Client: The target is the HP domain of rat advillin: ESGPKYYPVEVLLKSQDQELPEDVDPTKKENYLSERDFVSVFGITRGQFVSLPGWKQLQLKKEAGLF

The starting antibody Fv is: VH: QVQLVQSGAEVKKPGASVKVSCKASGYTFTYYLINWMRQAPGQGLEWMGWINVFVGAPKYADKFQGRVTFTLDTSISTAYMELSRLRSDDTAVYYCARQRPIVHRIDFYWGQGTLVTVSS VL: DVVMTQSPLSLPVTLGQPASISCRSSQSLEYYEGIYLLHWYLQKPGQSPQLLIYKASNRASGVPDRFSGSGSGTDFTLKISRVEAEDVGVYYCMQSLELPLTFGQGTKLEIK

Predicted starting complex, target first:
């Protein structure tokens, strides 16, 4: 299978008991965002995000509803 | 109660710079984006960009890249927009607007606006 | 940039009559399966813009039910079933699918 798999934000906001796709790791939902969606959700690029300390990454995910 | 209070009106000459402040209260300043928009007289709204307050990272619309700078003073919950090399067509009301990181909802909370007049 | 085109640009309306405003985008605003990132704002005289409709058809909190939105793809409509004096102002559509965020030119609604 080629290429990373992306899901729309509305799909990723669901919990596991609310039909989150089985192939989504619920602890790493941000990995399923396209680059466009990542910037729209967090207001920063993926590169900027991954350079942050883990606690800041977690805080941003919580505020976006992707935790 | 959420408030965004902007600095007062400014009159500037072409070639000068202007710095508009936006003081936030009633919410946790670092949890939101601050957008900057402007509206020239008799014209529509134009998005200038945003700043992620938590990270301090700005994103500028291409049209303004190189002339606009967004900054923060988180100790006083204040965002700033500075526009340089002003021209007469920069005359506009400038707005700050708070936004949640989830862009799809687009639930801006707007400041009252700051009129900037650029004339010789 | 996504170009947003509104019509009409001026809309005089008799109190109590319906009003309709059209917004067309230069590309589809579909984000995902019937979700369109097209929003409507009202700027009353002397005020900041306020959200009326988000995602084409959802009324924002506190917005009266005489306001409704519809449309898909590139063509969207805001309707006011019965215009009231408080509805005077400039209406803008805005897209949030692509950066930069872009607004229509505005439709000035006036009571004639």
């Amino acid at each position: 299978e080629s290429g990373p798999k992306y899901y729309p934000v509305e799909v990723l906001l669901k919990s596991q008991d609310q039909e989150l796709p089985e192939d989504v790791d619920p602890t790493k939902k941000e990995n399923y965002l396209s680059e466009r969606d990542f910037v729209s959700v967090f207001g920063i690029t993926r590169g900027q995000f991954v350079s942050l300390p883990g606690w800041k990454q977690l805080q941003l995910k919580k505020e976006a509803g992707l935790f | 109660q959420v408030q965004l209070v902007q600095s007062g009106a400014e009159v500037k000459k072409p070639g000068a710079s202007v710095k508009v402040s936006c003081k936030a209260s009633g919410y946790t300043f670092t949890y939101y984006l601050i957008n900057w928009m402007r509206q020239a007289p008799g014209q529509g709204l134009e998005w200038m960009g945003w700043i992620n307050v938590f990270v301090g990272a700005p994103k500028y619309a291409d049209k303004f890249q190189g002339r606009v700078t967004f900054t923060l003073d988180t100790s006083i919950s204040t965002a700033y927009m500075e526009l340089s090399r002003l021209r007469s067509d920069d005359t506009a009301v400038y707005y700050c607007a708070r936004q949640r990181p989830i862009v799809h909802r687009i639930d801006f909370y707007w400041g009252q606006g700051t009129l900037v007049t650029v004339s010789s | 940039d996504v170009v947003m085109t509104q019509s009409p640009l001026s809309l005089p309306v008799t109190l109590g009559q319906p009003a309709s405003i059209s917004c067309r985008s230069s590309q589809s605003l579909e984000y995902y399966e019937g979700i369109y990132l097209l929003h409507w704002y009202l700027q009353k005289p002397g005020q900041s813009p306020q959200l009326l409709i988000y995602k084409a058809s959802n009324r924002a909190s506190g917005v009266p039910d005489r306001f409704s939105g519809s449309g898909s793809g590139t063509d969207f409509t805001l309707k006011i079933s019965r215009v009231e004096a408080e509805d005077v102002g400039v209406y803008y559509c805005m897209q949030s699918l692509e950066l930069p965020l872009t607004f229509g030119q505005g439709t000035k609604l006036e009571i004639k």

Consultant: All structures and binding outcomes here are predictions from modelled complexes, not measurements.

Client: Numbering each chain sequentially, after heavy Y31D + P101I, does the antibody bind more or less avidly?

Consultant: Apparently neither; predicted binding looks unchanged. Heavy P101 only grazes the target, whereas isoleucine packs against target F42 and L60. Aspartate, however, gives up heavy Y31's contact with target Q59 and puts a negative charge beside target E63. A gain and a cost may cancel. The starting design remains the template, the best design so far.

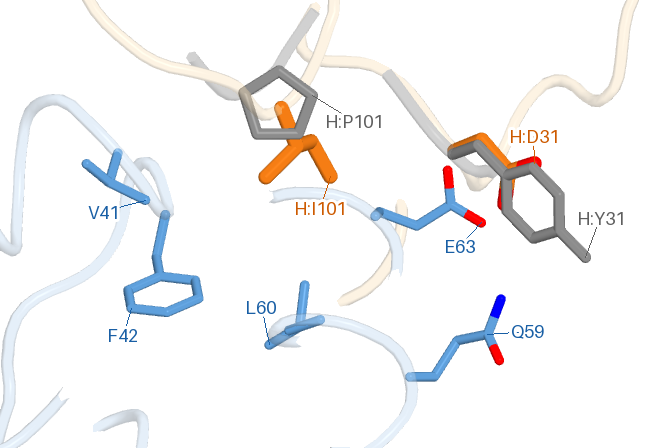
Heavy Y31D + P101I near target F42, Q59, L60 and E63, with old side chains gray, new ones orange and target residues blue. These views use one predicted model apiece and draw its polar contacts as dashes; the description keeps to bonds found in a majority of the models.

Client: Rate heavy H104R + light E98W: helps, hurts, or neutral?

Consultant: Hurts, by prediction. Heavy R104 keeps histidine's contact with target V9 and adds a salt bridge to target E10. Light W98 lies against target R36 but cannot make the salt bridge that glutamate does. That loss may outweigh the gain, though the two mutations aren't separated. The template stays.

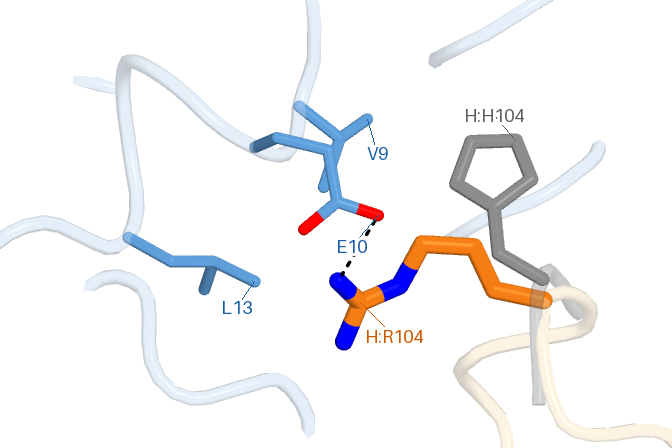
Heavy H104R beside target V9, E10 and L13.

Client: How does heavy V55E + A57T change affinity for the target?

Consultant: It is predicted to lower it sharply. In the template, heavy V55 rests on target L52, and heavy A57 just reaches target I44 and Q48. The mutant cannot be placed reliably, so its contacts are unknown. A charge against leucine is a plausible problem. Neither mutation is kept.

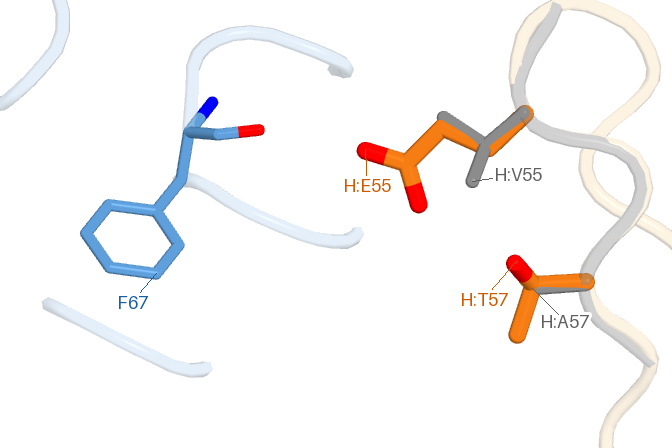
Heavy V55E + A57T, with the old binder laid onto the new pose and target F67 drawn.

Client: Does heavy Y31M + light L97E favour binding or disfavour it?

Consultant: Disfavours it, in the model. Methionine keeps tyrosine's contacts with target Q59 and E63 and adds L60. Light E97 forms a salt bridge with target R36, which leucine hardly reaches. But light E98 loses its own bridge to that arginine, and heavy W50 loses its hydrogen bond to the backbone of target G43. The new charge pair may merely replace an existing one. The template stands.

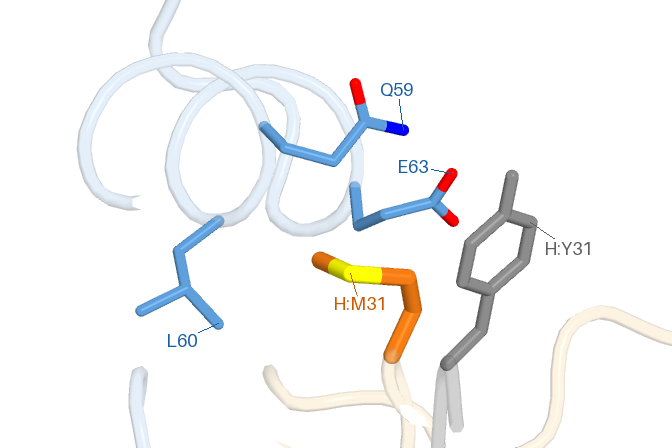
Heavy Y31M with target Q59, L60 and E63.

Client: After heavy P101R + I102G, is binding more or less avid?

Consultant: More avid, the prediction suggests. Both old residues only skim the target. Heavy R101 now lies along target F42 and L60 and pairs with E63, suiting arginine's long stem and charged tip. Heavy G102 makes a backbone-to-backbone hydrogen bond with target S40, perhaps because losing the side chain lets the loop approach. Both mutations enter the template.

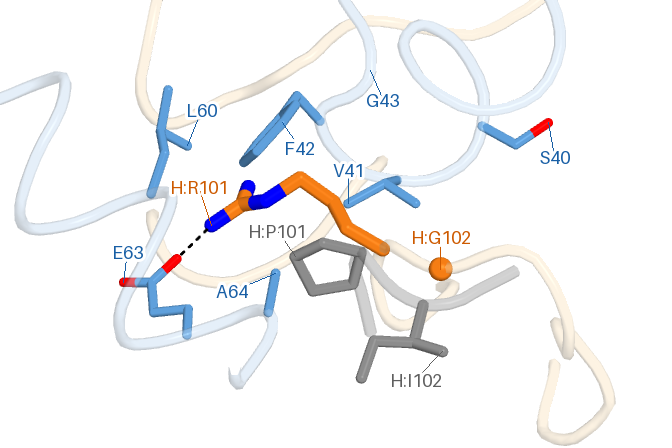
Heavy P101R + I102G among target S40, F42, L60 and E63.

Client: On this template, how would you rate heavy H104R + light E98W?

Consultant: Neutral, as computed. Heavy R104 replaces histidine's hydrogen bond and packing at target E10 with a salt bridge, while light W98 again trades the bridge to target R36 for packing. The pair's effect seems to depend on the neighbouring heavy CDR-H3 residues, though the contacts don't show why. It isn't carried forward.

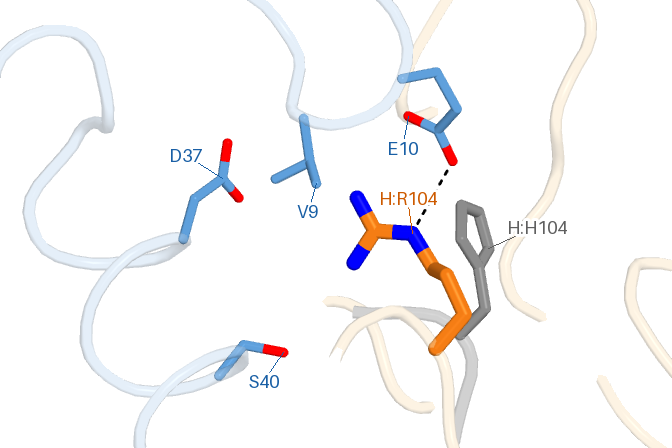
Heavy H104R near target V9, E10, D37 and S40.

Client: What does heavy H104K alone do to affinity?

Consultant: The model suggests it lowers it. Histidine hydrogen-bonds to target E10; lysine instead touches target V9, pairs with D37 and hydrogen-bonds to S40. Meanwhile heavy W50 and F54 lose contact with target V39 and W55, respectively. The new salt bridge may come at the expense of aromatic packing elsewhere. The template keeps histidine.

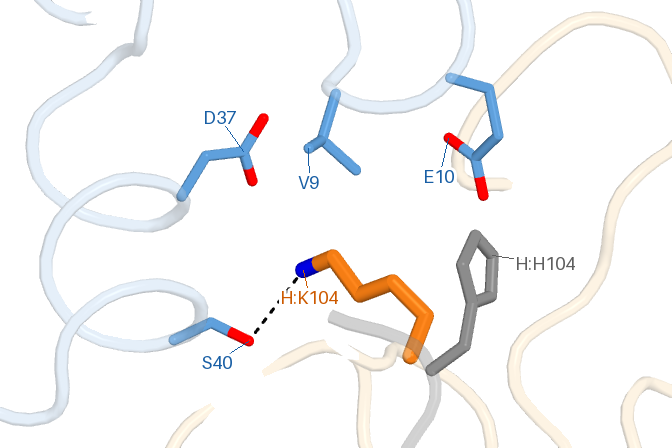
Heavy H104K with target V9, E10, D37 and S40.

Client: Is binding favoured or disfavoured by heavy W50H + G102S?

Consultant: Strongly disfavoured, by prediction. Histidine preserves tryptophan's hydrogen bond to target G43, but the smaller ring no longer reaches target V39. Serine loses glycine's backbone bond to target S40, and heavy R101 loses its bridge to target E63. Either mutation could be responsible, and both are dropped.

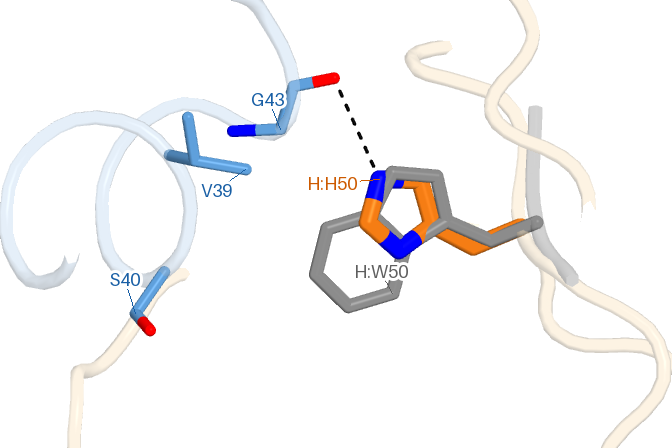
Heavy W50H beside target V39, S40 and G43.

Client: After heavy G102T + light L97Q, does the antibody bind more or less avidly?

Consultant: Less avidly, as modelled. Threonine touches target A64 but gives up the backbone bond to target S40, and the bridge from heavy R101 to target E63 disappears again. Light Q97, like leucine, scarcely meets target R36. That points toward the threonine without proving it. The template is unchanged.

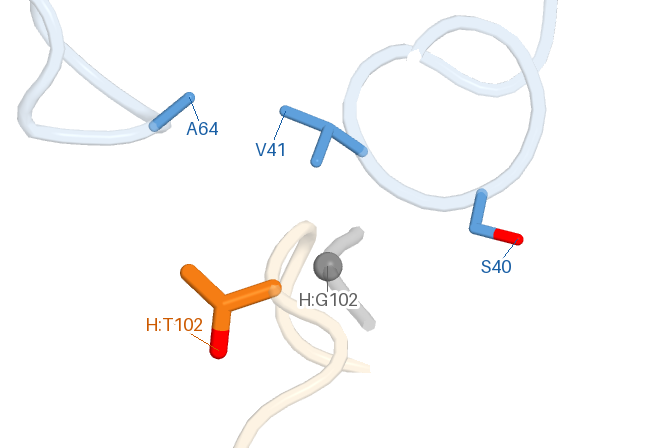
Heavy G102T near target S40, V41 and A64.

Client: Rate heavy N52L + light I35Y: helps, hurts, or neutral?

Consultant: Hurts badly, the prediction says. In the template, heavy N52 hydrogen-bonds to the backbone of target F42 and touches I44, while light I35 rests against target E10. No dependable arrangement emerges for the mutant. Leucine's side chain cannot make that hydrogen bond, but the bulkier tyrosine might also interfere. Neither is retained.

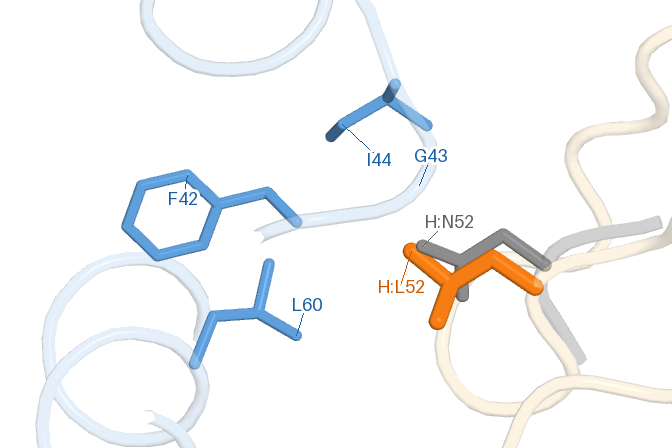
Heavy N52L with target F42, G43, I44 and L60.

Client: How does heavy W50N + N52V change affinity?

Consultant: Expected affinity falls steeply. Heavy W50 and N52 hydrogen-bond to adjacent target backbone positions, G43 and F42, and the tryptophan also covers target V39. This mutant's placement is too uncertain to read. Removing both the large ring and the neighbouring amide probably dismantles an anchor. The template keeps both.

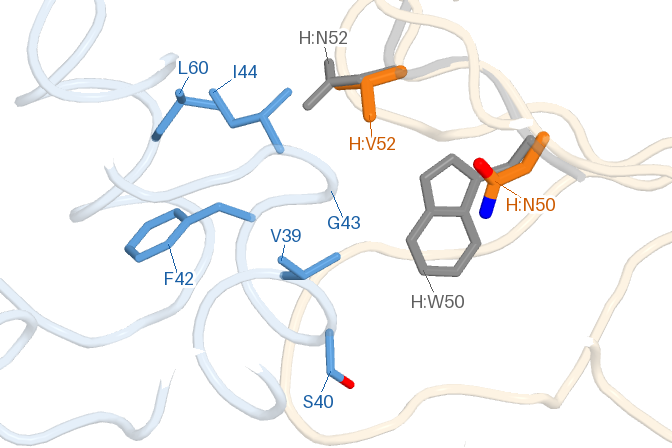
Heavy W50N + N52V with target V39, F42, G43 and I44.

Client: Does heavy G102W favour binding or disfavour it?

Consultant: Disfavours it, by prediction. Tryptophan reaches target V9, L13 and V41, but glycine's backbone bond to target S40 passes to heavy V103. Heavy W50 also loses its contact with target V39 and its bond to G43. Taken with the serine and threonine mutants, this suggests a side chain here disturbs the wider fit. Glycine stays.

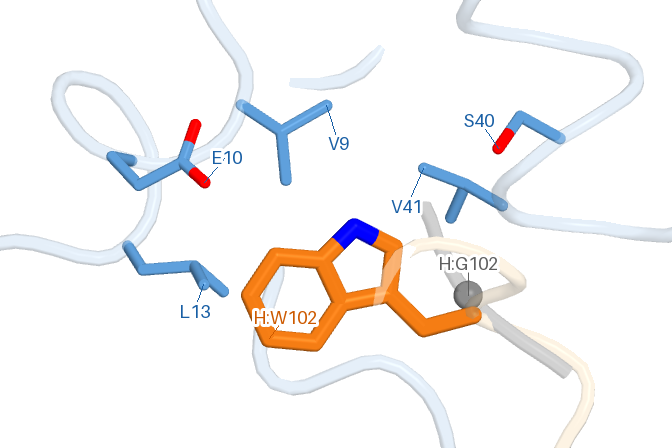
Heavy G102W among target V9, L13, S40 and V41.

Client: With heavy A57I, is binding more or less avid?

Consultant: More avid, the model indicates. Alanine only brushes target I44 and Q48, whereas isoleucine packs against both. The larger nonpolar side chain probably fills spare room, and the benefit holds even though heavy R101 loses contact with target L60. Heavy A57I joins the template.

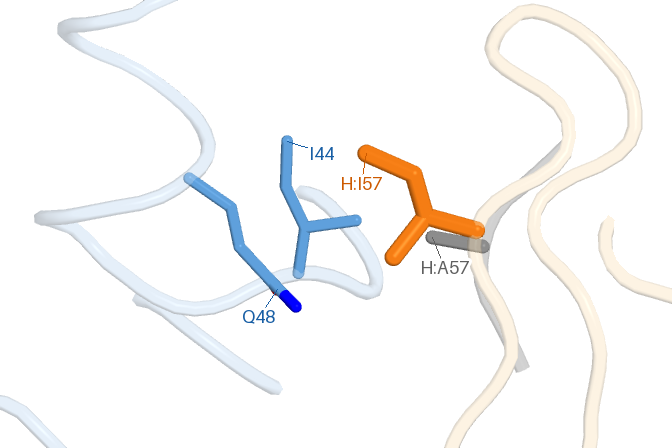
Heavy A57I beside target I44 and Q48.

Client: Is heavy H104Y helpful, harmful or neutral?

Consultant: Neutral, as predicted. Tyrosine hydrogen-bonds to target E10 as histidine does, though without packing against it, and heavy R105 picks up a bond to target S40. One polar ring seems able to stand in for the other. The template remains as it is.

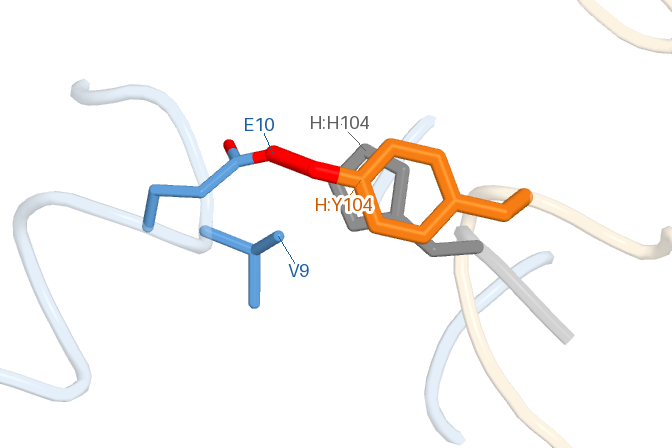
Heavy H104Y near target V9 and E10.

Client: How does heavy R101V + V103Y change affinity for the target?

Consultant: It is predicted to raise it. Heavy V103 touches target V9 and D37; tyrosine spreads over target V9, E10 and L13 and hydrogen-bonds to E10. Heavy V101 makes only glancing contact, giving up arginine's packing on target F42 and bridge to E63, while heavy G102 shifts its backbone bond from target S40 to V41. The tyrosine plausibly outweighs those losses, but no mutant isolates it. Both mutations enter the template.

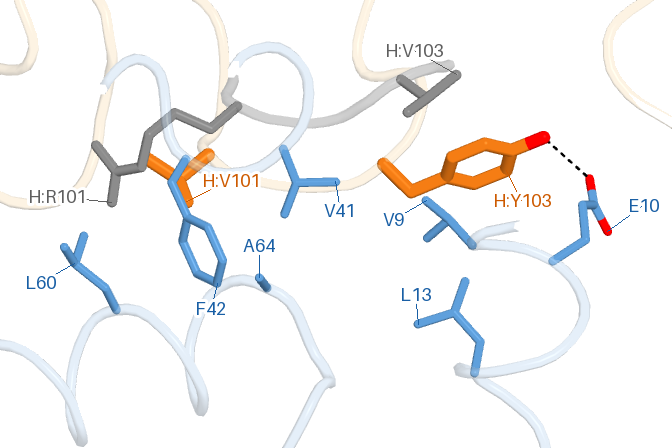
Heavy R101V + V103Y with target V9, E10, L13, V41 and F42.

Client: Which design is best overall?

Consultant: The one carrying heavy A57I + P101V + I102G + V103Y relative to the start, with the light chain unchanged. It is predicted to bind far better than the starting design, and its interface is modelled with confidence. Its sequence is: VH: QVQLVQSGAEVKKPGASVKVSCKASGYTFTYYLINWMRQAPGQGLEWMGWINVFVGIPKYADKFQGRVTFTLDTSISTAYMELSRLRSDDTAVYYCARQRVGYHRIDFYWGQGTLVTVSS VL: DVVMTQSPLSLPVTLGQPASISCRSSQSLEYYEGIYLLHWYLQKPGQSPQLLIYKASNRASGVPDRFSGSGSGTDFTLKISRVEAEDVGVYYCMQSLELPLTFGQGTKLEIK

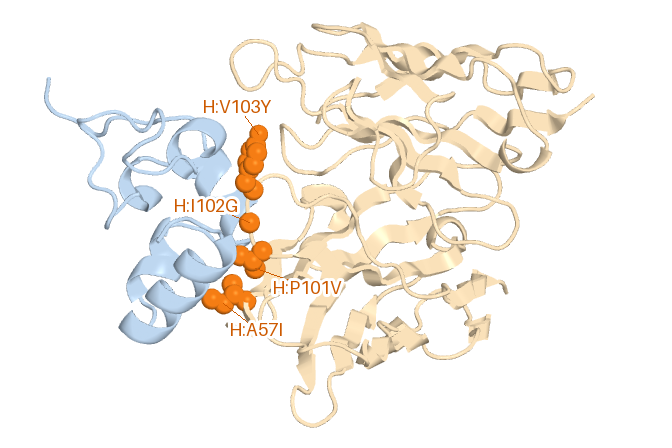
The whole final complex, target pale blue and binder pale orange, with side chains that differ from the start as orange spheres.

Client: What does this target want from a binder?

Consultant: The predictions favour a heavy CDR-H2 that grips the target backbone at G43 and F42, through a large ring at heavy W50 and an amide at heavy N52. Around these belong nonpolar side chains: heavy F54 against target W55 and L60, heavy V55 against target L52, and heavy I57 against target I44. In heavy CDR-H3, they favour glycine at 102, valine at 101 together with tyrosine at 103, and a polar ring at 104. On the light chain, Y31 hydrogen-bonds to target V9 and D37, while light K55 and E98 complement the charges of target E10 and R36.

They argue against bulk at heavy 102 and lysine at heavy 104. On the evidence of paired mutations only, they also discourage replacing heavy W50 or N52, or putting an acid at heavy 55. An added salt bridge is no guarantee of better predicted binding, especially when established contacts are lost along the way.